# Minibinder mutations at a helical face of ribonuclease VapC

The site on this alphaproteobacterial ribonuclease VapC posed a mixed chemical problem. Small alanines and greasy leucines lay among arginines, acidic groups and exposed backbone, so a partner had to cover nonpolar surface without stranding the polar atoms beside it.

Target sequence: MKIIADTNLLVRAAMRDDPEQTALAETALRNADSIAVTLPTLCEFVWVLTRGYRKTPGQAATAVRRLLSSATVAADGPAADAGLAILEAGGDFADGVIAFEGRRLGGEVFVTFDRKAASLVDAAGTRARLLSRT

Starting binder: NERKYRRLLRSYRRLKEMIDLLKRSGGKPSVQNEVIFFLLRLIDDEDDDDDDGDLKREYRRAMRELERLRREFKRRRRRRRQ

Here is the predicted structure of the unmutated complex.
Amino acid sequence: MKIIADTNLLVRAAMRDDPEQTALAETALRNADSIAVTLPTLCEFVWVLTRGYRKTPGQAATAVRRLLSSATVAADGPAADAGLAILEAGGDFADGVIAFEGRRLGGEVFVTFDRKAASLVDAAGTRARLLSRT
Amino acid sequence: NERKYRRLLRSYRRLKEMIDLLKRSGGKPSVQNEVIFFLLRLIDDEDDDDDDGDLKREYRRAMRELERLRREFKRRRRRRRQ
């Protein structure tokens, strides 16, 4: 079966904090011939690990890399790599994905109210503009 | 610490089992997915400051071997199916 994984499926497999749902998640994943993991799901997965389960950026990055390294997992590798670069620099994984996808759509400048996001995205190679009244 | 050593030993043994299973199965999807579970569980196992004796060295060596094997199967999948 070719499945599309949602965030909770991945969280049960990684955290194993609900024995019944963990067993169900493992059965579904074990029976899968391919596992599609979308960028929205990856962004949510990282958020849940870091904010929900208080994993470090390094632990979350390791989880993403271990997931994406599987031959059975279909995902947008380049976009995920952009998210990983921001995450490991101390930022928000989603901002790296947003900047990458925005460039793919023809955008050239990442515009934000978030000073840290602007700084990290710019350092990673996408021009950034911080919007501030002061 | 004796608890940390026992945990490392269990992880190492399981890691060796995953490598062997993945090799013997030729990268069967169910086995590759089982390896995902195993590896995702290990994000909680920090390489902390237990004595870095022979067991820790062997663990790192096995982890590198597993990663190499997974990259090989991913390369094979891309060549056939893209």
């Amino acid at each position: 079966m070719k499945i599309i994984a949602d965030t909770n499926l991945l969280v049960r497999a990684a955290m194993r904090d609900d024995p019944e749902q963990t067993a169900l998640a493992e059965t579904a994943l074990r029976n899968a011939d391919s596992i599609a993991v979308t960028l929205p799901t990856l962004c949510e997965f990282v958020w849940v690990l870091t904010r929900g389960y208080r994993k470090t950026p390094g632990q979350a990055a390791t989880a993403v890399r271990r997931l994406l390294s599987s031959a059975t997992v279909a995902a947008d590798g380049p976009a995920a790599d952009a998210g990983l670069a921001i995450l490991e620099a101390g930022g928000d994984f989603a901002d790296g994905v947003i900047a990458f996808e925005g460039r793919r759509l023809g955008g050239e400048v990442f515009v934000t109210f978030d000073r840290k996001a602007a700084s990290l995205v710019d350092a990673a190679g996408t021009r950034a503009r911080l919007l501030s009244r002061t | 610490n004796e608890r940390k050593y026992r945990r490392l030993l269990r992880s190492y043994r399981r890691l060796k089992e995953m490598i062997d299973l993945l090799k013997r199965s030729g990268g069967k999807p169910s086995v590759q997915n089982e390896v995902i579970f195993f590896l995702l569980r290990l994000i909680d196992d920090e390489d902390d400051d237990d004595d870095d004796g022979d067991l820790k060295r062997e663990y790192r060596r096995a982890m590198r071997e597993l990663e190499r094997l997974r990259r090989e199967f991913k390369r094979r999948r891309r060549r056939r199916r893209q």

The 82-residue minibinder began with its second helix and the following loop across the site, and its third helix along one edge. Structures and outcomes alike came from computation, not experiment. Each mutant was built on, and compared with, the best design so far, called the incumbent.

## F37P/R77M

The predicted call for F37P/R77M: binding was sharply down. Binder Phe37 had rested against target Ala13, Glu26 and Leu29, while binder Arg77 hydrogen-bonded to the target's Ala71 backbone. The mutant could not be placed reliably. Proline lacks the amide hydrogen a helix needs and may have distorted the second helix, but methionine also removed a hydrogen-bond donor.

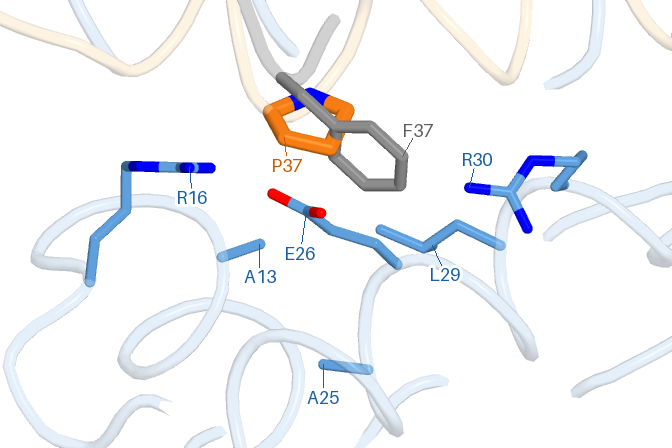
F37P near target Ala13, Glu26 and Leu29, with the old side chain gray, the new one orange and target residues blue. Only one of the repeated predictions is pictured each time, with dashes for its possible hydrogen bonds; the text follows the consensus of the predictions, so the two can differ.

## N33R/L39K/F73L

Given N33R/L39K/F73L, the mutant was expected to fall far short of the incumbent in binding, and no credible complex emerged. Binder Asn33 had hydrogen-bonded to target Thr72 and the backbone of Leu29 and Ala32, an arrangement the much longer arginine probably could not copy. Lysine at binder position 39 put positive charge where leucine had met target Arg66. Binder Phe73 had only grazed the target.

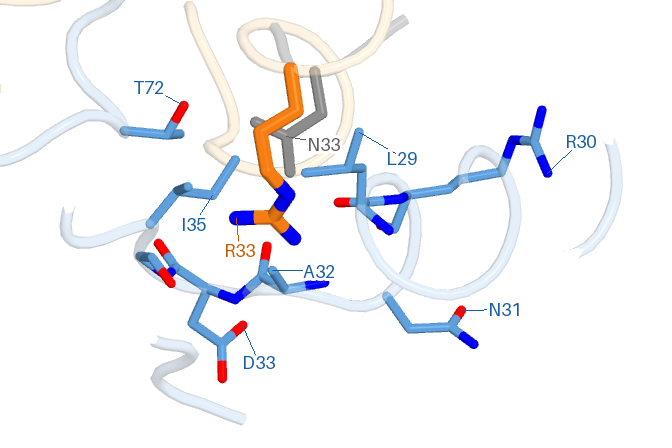
N33R, laid onto the earlier design's pose, among target Leu29, Ala32 and Thr72.

## M18L/L42N

For the binder in complex with the target, M18L/L42N was predicted to enhance affinity, and it became the incumbent. Binder position 18, in the first helix, made no lasting target contact with either side chain. In the binder's loop, Leu42 had only brushed target Arg66, whereas Asn42 hydrogen-bonded to it through its backbone. Asparagine may have favored a suitable loop shape, though neither mutation was tested alone.

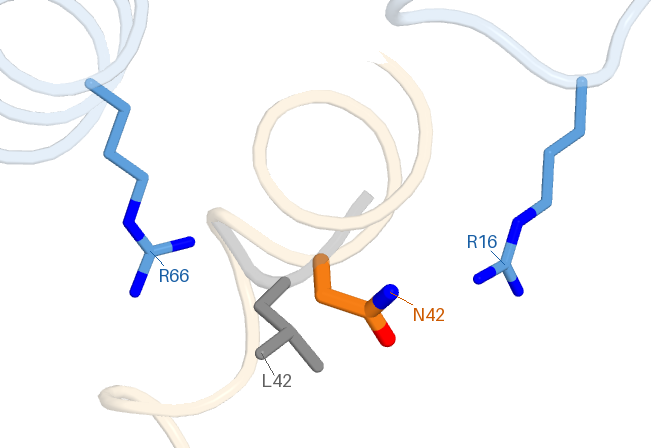
L42N beside target Arg16 and Arg66.

## L39E/R41W

The computed call for L39E/R41W: binding was far down, with no dependable binding geometry. Binder Leu39 had lain against target Arg66 and hydrogen-bonded to it through the main chain. Binder Arg41 had a backbone hydrogen bond to target Arg16, despite their like charges. Tryptophan removed that repulsion but may have been too bulky, and glutamate gave up a nonpolar side chain.

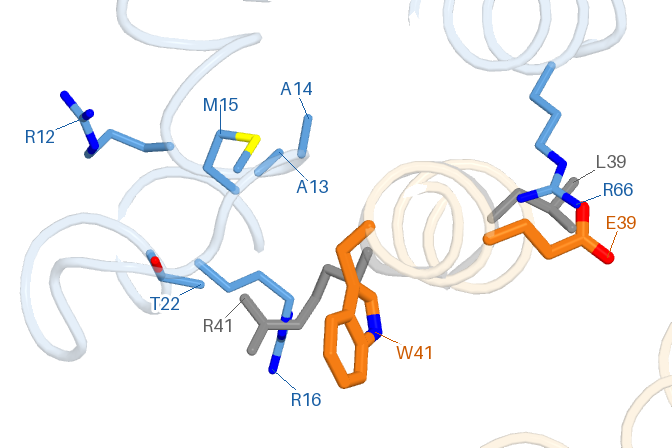
R41W and L39E with target Ala13, Ala14, Arg16 and Arg66.

## S30Y/E34Y/D47R

Given S30Y/E34Y/D47R, the mutant was expected to bind less well than the incumbent. Both new tyrosines touched target Arg30, as the old residues had, but binder Glu34's salt bridge to it disappeared. In the binder's loop, Arg47 did not keep Asp47's hydrogen bond to target Gln59. The added bulk apparently did not repay these combined polar losses.

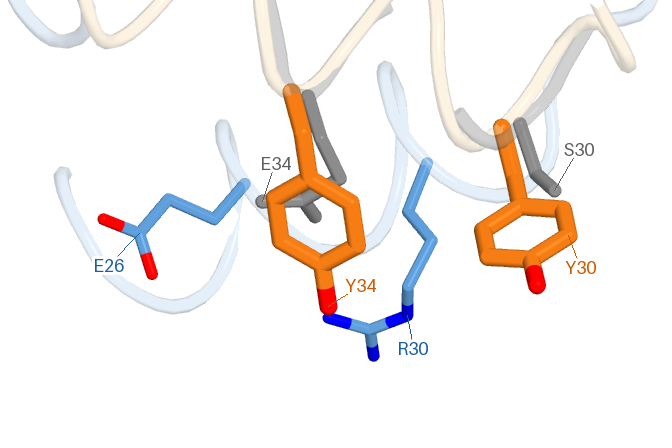
E34Y and S30Y near target Glu26 and Arg30.

## I36Q/K74H

In the modelled complex, I36Q/K74H was a strongly affinity-reducing change that left the binder's placement uncertain. Binder Ile36 had leaned on target Ser70. Binder Lys74, in the third helix, had lain along target Ser69 and Ala71 and hydrogen-bonded to the Leu68 backbone. Glutamine made a nonpolar contact position polar, and histidine lacked lysine's reach, so either could have been responsible.

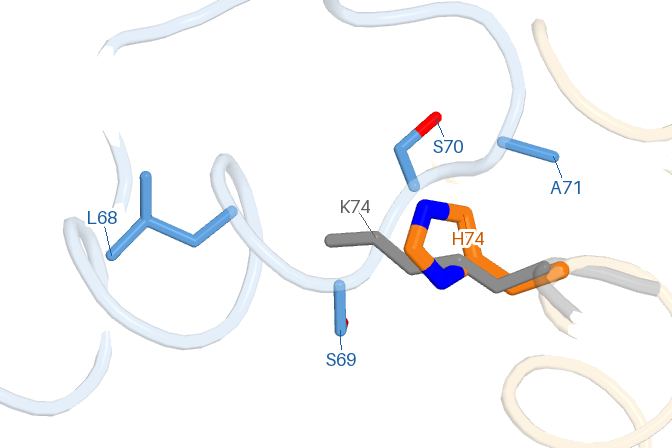
K74H beside target Leu68, Ser69, Ser70 and Ala71.

## F37V/D47E

The predicted call for F37V/D47E: binding was flat, and the incumbent stayed. Binder Phe37 had contacted target Ala13, Thr22 and Glu26, whereas valine sat against Glu26, Leu29 and Arg30. Binder Leu40 also reached target Leu67, while Glu47 lost the aspartate's hydrogen bond to target Gln59. An aromatic ring thus seemed dispensable at position 37.

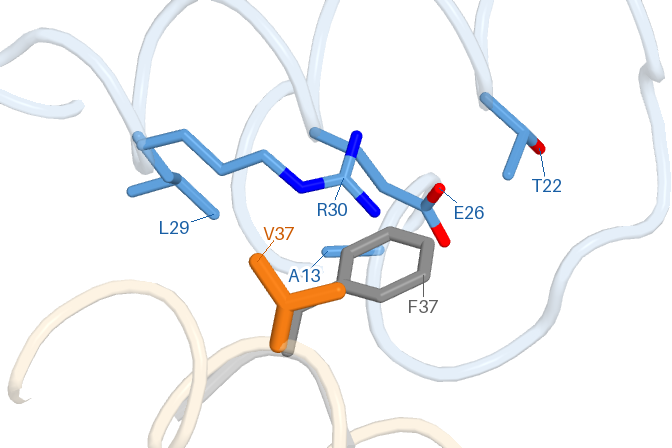
F37V among target Ala13, Thr22, Glu26, Leu29 and Arg30.

## E34Q/D44S

Given E34Q/D44S, the mutant was expected to roughly equal the incumbent in binding, and it was not kept. Binder Gln34 still touched target Arg30, losing the salt bridge but also the repulsion from target Glu26. Binder Ser44 replaced a salt bridge to target Lys55 with a hydrogen bond and lost the bond to Gln59. Neither acidic residue appeared essential when a neutral polar one stood in.

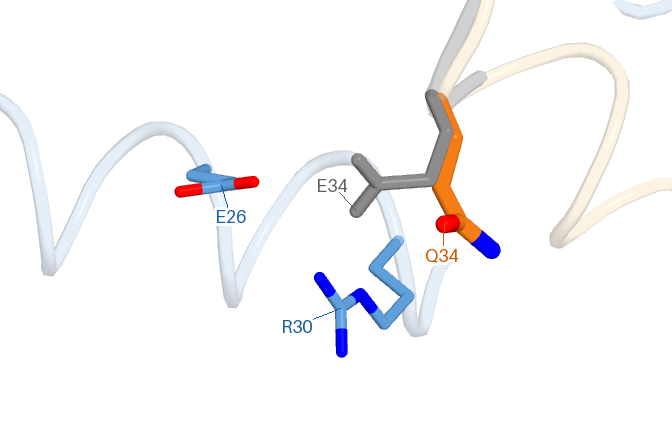
E34Q near target Glu26 and Arg30.

## F37I/R41A

For the bound pair, F37I/R41A was computed to be affinity-enhancing, and it took over as the incumbent. Binder Ile37 exchanged the ring's contacts with target Ala13 and Thr22 for Leu29 and Arg30, keeping Glu26, and binder Leu40 gained target Leu67. Binder Ala41 gave up a backbone hydrogen bond to target Arg16 but ended the charge repulsion. Valine at 37 had made similar contacts without a predicted gain, which suggested a role for that relief, although isoleucine's extra carbon could also have mattered.

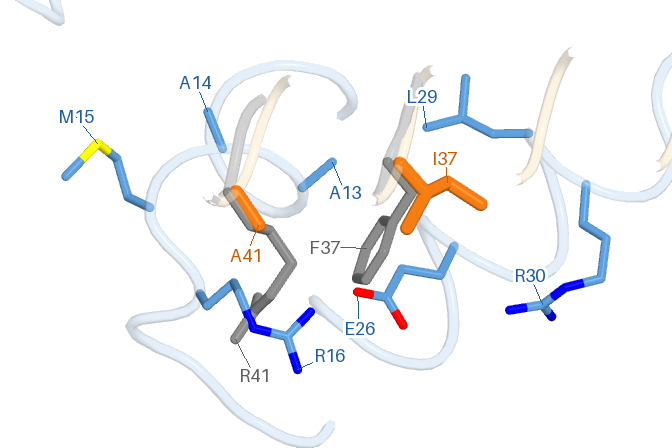
F37I and R41A with target Ala13, Arg16, Glu26, Leu29 and Arg30.

## E34I/I36G/L39N

The modelled call for E34I/I36G/L39N: binding was down by a wide margin. Binder Ile34 still touched target Arg30 but could not form a salt bridge. Binder Gly36 lost isoleucine's contact with target Ser70, while Asn39 retained leucine's contacts with target Arg66. Glycine removes a side chain and weakens helices, making it a plausible cause, though it was not isolated.

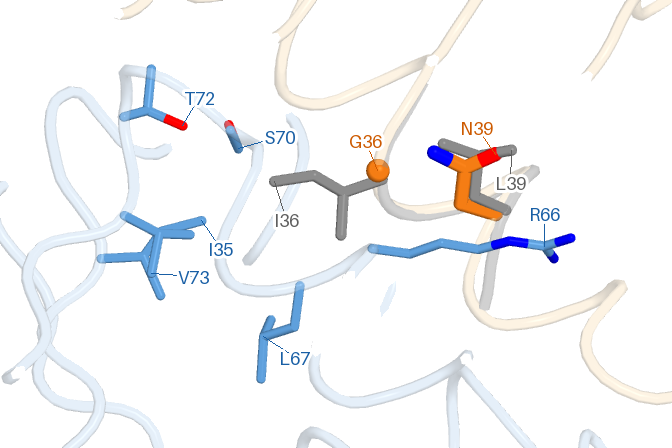
I36G and L39N near target Arg66, Leu67 and Ser70.

## L39E/R77F

Given L39E/R77F, the mutant was expected to trail the incumbent in binding. Binder Glu39 kept the contact and backbone hydrogen bond with target Arg66, yet formed no salt bridge despite its opposite charge. Binder Phe77 still touched target Ala71 but could not donate arginine's hydrogen bond to its backbone. Either the unpaired acid or the missing donor might have been costly.

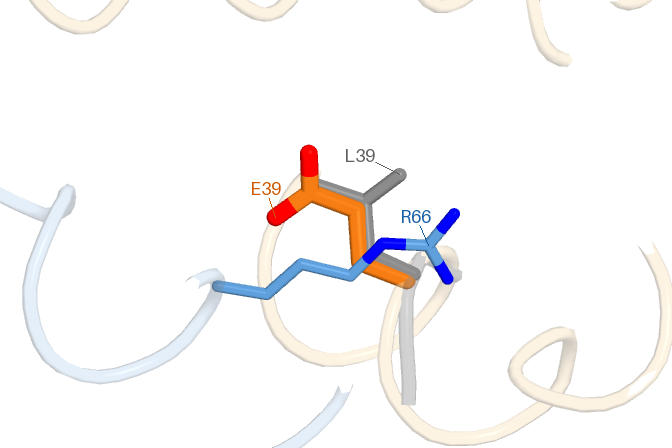
L39E beside target Arg66.

## Q32Y/N42D/R77Y

In complex with the target, Q32Y/N42D/R77Y was predicted to reduce affinity. Binder Tyr32 and Tyr77 both touched target Ala71, but neither kept its predecessor's hydrogen bond to that backbone. Binder Asp42 traded a backbone hydrogen bond to target Arg66 for a salt bridge. Binder Leu40 lost target Ala63 and Leu67, and binder Ile43 lost target Gln59, so looser packing may have outweighed the new ion pair.

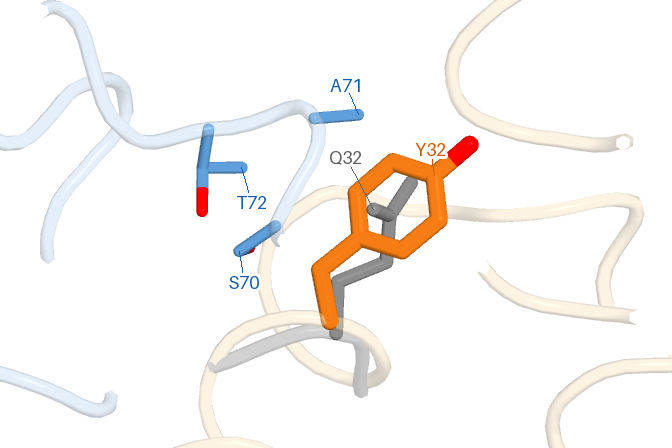
Q32Y near target Ser70, Ala71 and Thr72.

## P29T/Q32I/I36L

The predicted call for P29T/Q32I/I36L: binding was up, making this mutant the incumbent. Binder Thr29 met target Asp33, which proline had only skimmed. Binder Ile32 gave up glutamine's hydrogen bond to the target's Ala71 backbone but covered both Ala71 and Thr72. Binder Leu36 kept target Ser70 and added Leu67, while binder Asn33 gained a hydrogen bond to the target's Arg30 backbone. Closer aliphatic packing was a likely explanation, though no single mutation could be credited.

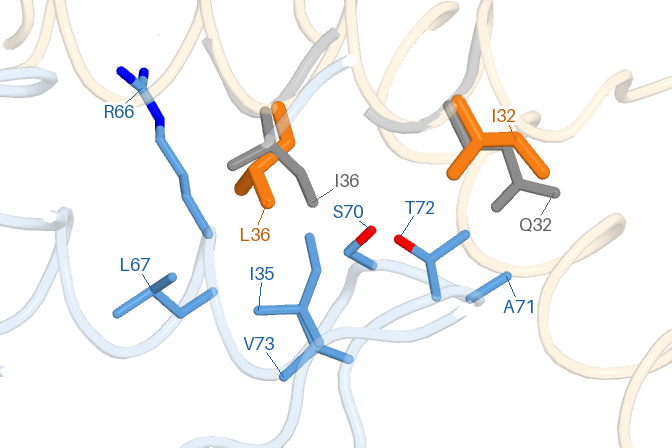
I36L and Q32I against target Leu67, Ser70, Ala71 and Thr72.

## M63I/R70M

Given M63I/R70M, the mutant was expected to match the incumbent in binding, and it was set aside. Binder position 63 remained marginal to target Arg66. Binder Met70 touched target Ser70, whereas arginine had touched Ser69 and hydrogen-bonded to the Arg66 backbone. A new salt bridge from binder Glu67 to target Arg66 may have offset that loss.

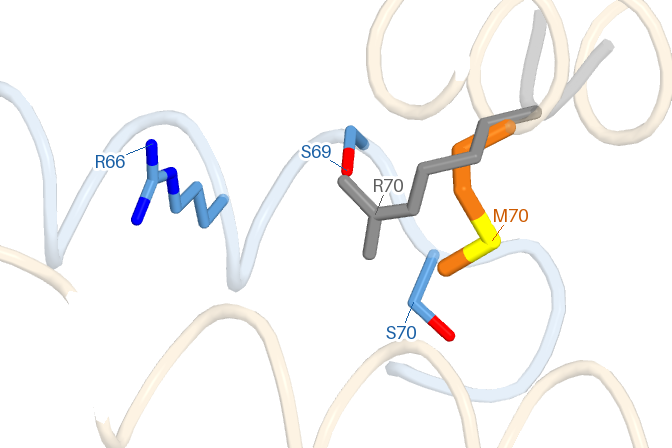
R70M near target Arg66, Ser69 and Ser70.

## D54E/R70M

For the modelled complex, D54E/R70M was an affinity-neutral change and was not carried forward. Binder position 54 had no stable target contact as either acid. Binder Met70 again shifted to target Ser70 and lost arginine's hydrogen bond, and binder Glu67 again paired with target Arg66. The repeat suggested that this exchange followed from R70M and roughly broke even.

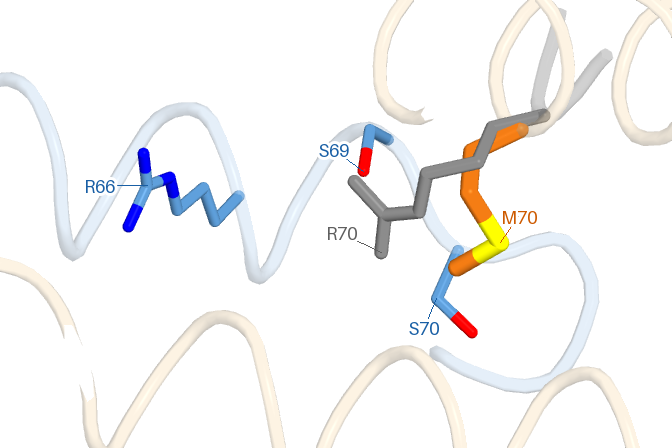
R70M in this mutant, with target Arg66, Ser69 and Ser70.

## S11K/E17Q/D49E

The computed call for S11K/E17Q/D49E: binding was flat, leaving the incumbent in place. Binder positions 11 and 17 lay in the first helix and 49 in the loop. None engaged the target consistently before or after, which probably explained why the altered charge mattered so little.

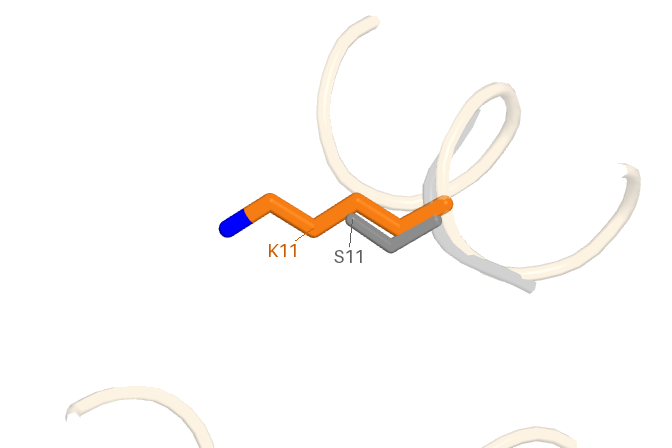
S11K, with no target residue close enough to be drawn.

## T29N/N33L

Given T29N/N33L, the mutant was expected to bind far more weakly than the incumbent, and no trustworthy complex was found. Binder Thr29 had touched target Asp33. Binder Asn33 had hydrogen-bonded to target Thr72 and the backbone of Leu29, Arg30 and Ala32. Leucine is similar in size but its side chain cannot make such bonds. With the earlier N33R mutant, this pointed to a need for a compact polar group, although both carried other mutations.

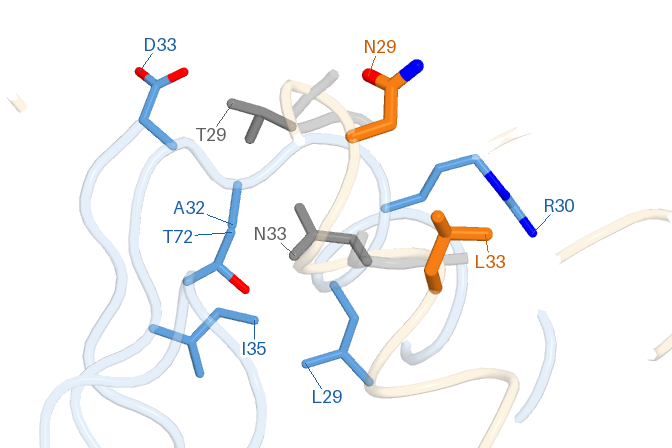
N33L and T29N, laid onto the earlier design's pose, near target Leu29, Arg30, Ala32, Asp33 and Thr72.

## E17Q/R81Q

For the binder on its target, E17Q/R81Q was predicted to be affinity-neutral, so the incumbent stood. Binder position 17 again stayed clear of the interface. Binder Arg81, at the end of the third helix, had only grazed target Ala71, and glutamine's loss of that contact apparently cost little.

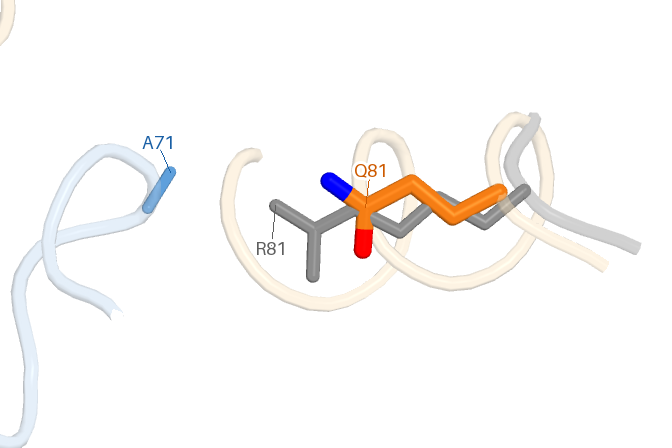
R81Q near target Ala71.

## The final design and what the target favored

The best design overall carried M18L/P29T/Q32I/I36L/F37I/R41A/L42N. It was predicted to bind far better than the starting design, with a confidently modelled interface.

Final binder: NERKYRRLLRSYRRLKELIDLLKRSGGKTSVINEVLIFLLANIDDEDDDDDDGDLKREYRRAMRELERLRREFKRRRRRRRQ

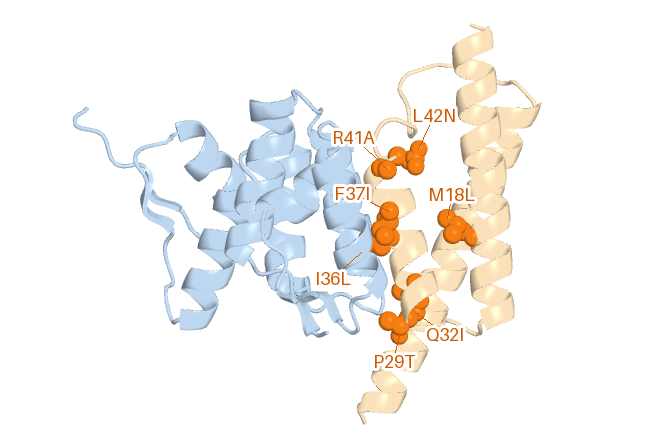
The final complex, with the target pale blue, the binder pale orange and side chains that differ from the start as orange spheres.

The predictions favored a second helix with a polar anchor amid aliphatic side chains. Binder Asn33 bonded to the target backbone around Leu29 to Ala32. Around it, binder Ile32 covered target Ala71 and Thr72, Leu36 and Leu40 shared target Leu67, and Ile37 met target Leu29. Small, uncharged Ala41 suited the space beside target Arg16. Binder Leu39 and Asn42 presented their backbones to target Arg66, and Ile43 rested against target Gln59, Thr62 and Ala63. In the third helix, long basic residues at 74 and 77 were favored along target Leu68 to Ala71, while binder positions 34, 44 and 70 tolerated neutral replacements.

Because mutations came in groups, the warnings remained inferences. The predictions argued against replacing binder Asn33 with a long or nonpolar residue, and against glycine or glutamine at 36, proline at 37, charged or polar residues at 39, and aromatic rings at 41 or 77. They favored close nonpolar fit and hydrogen bonds to the target backbone over added bulk or extra ion pairs.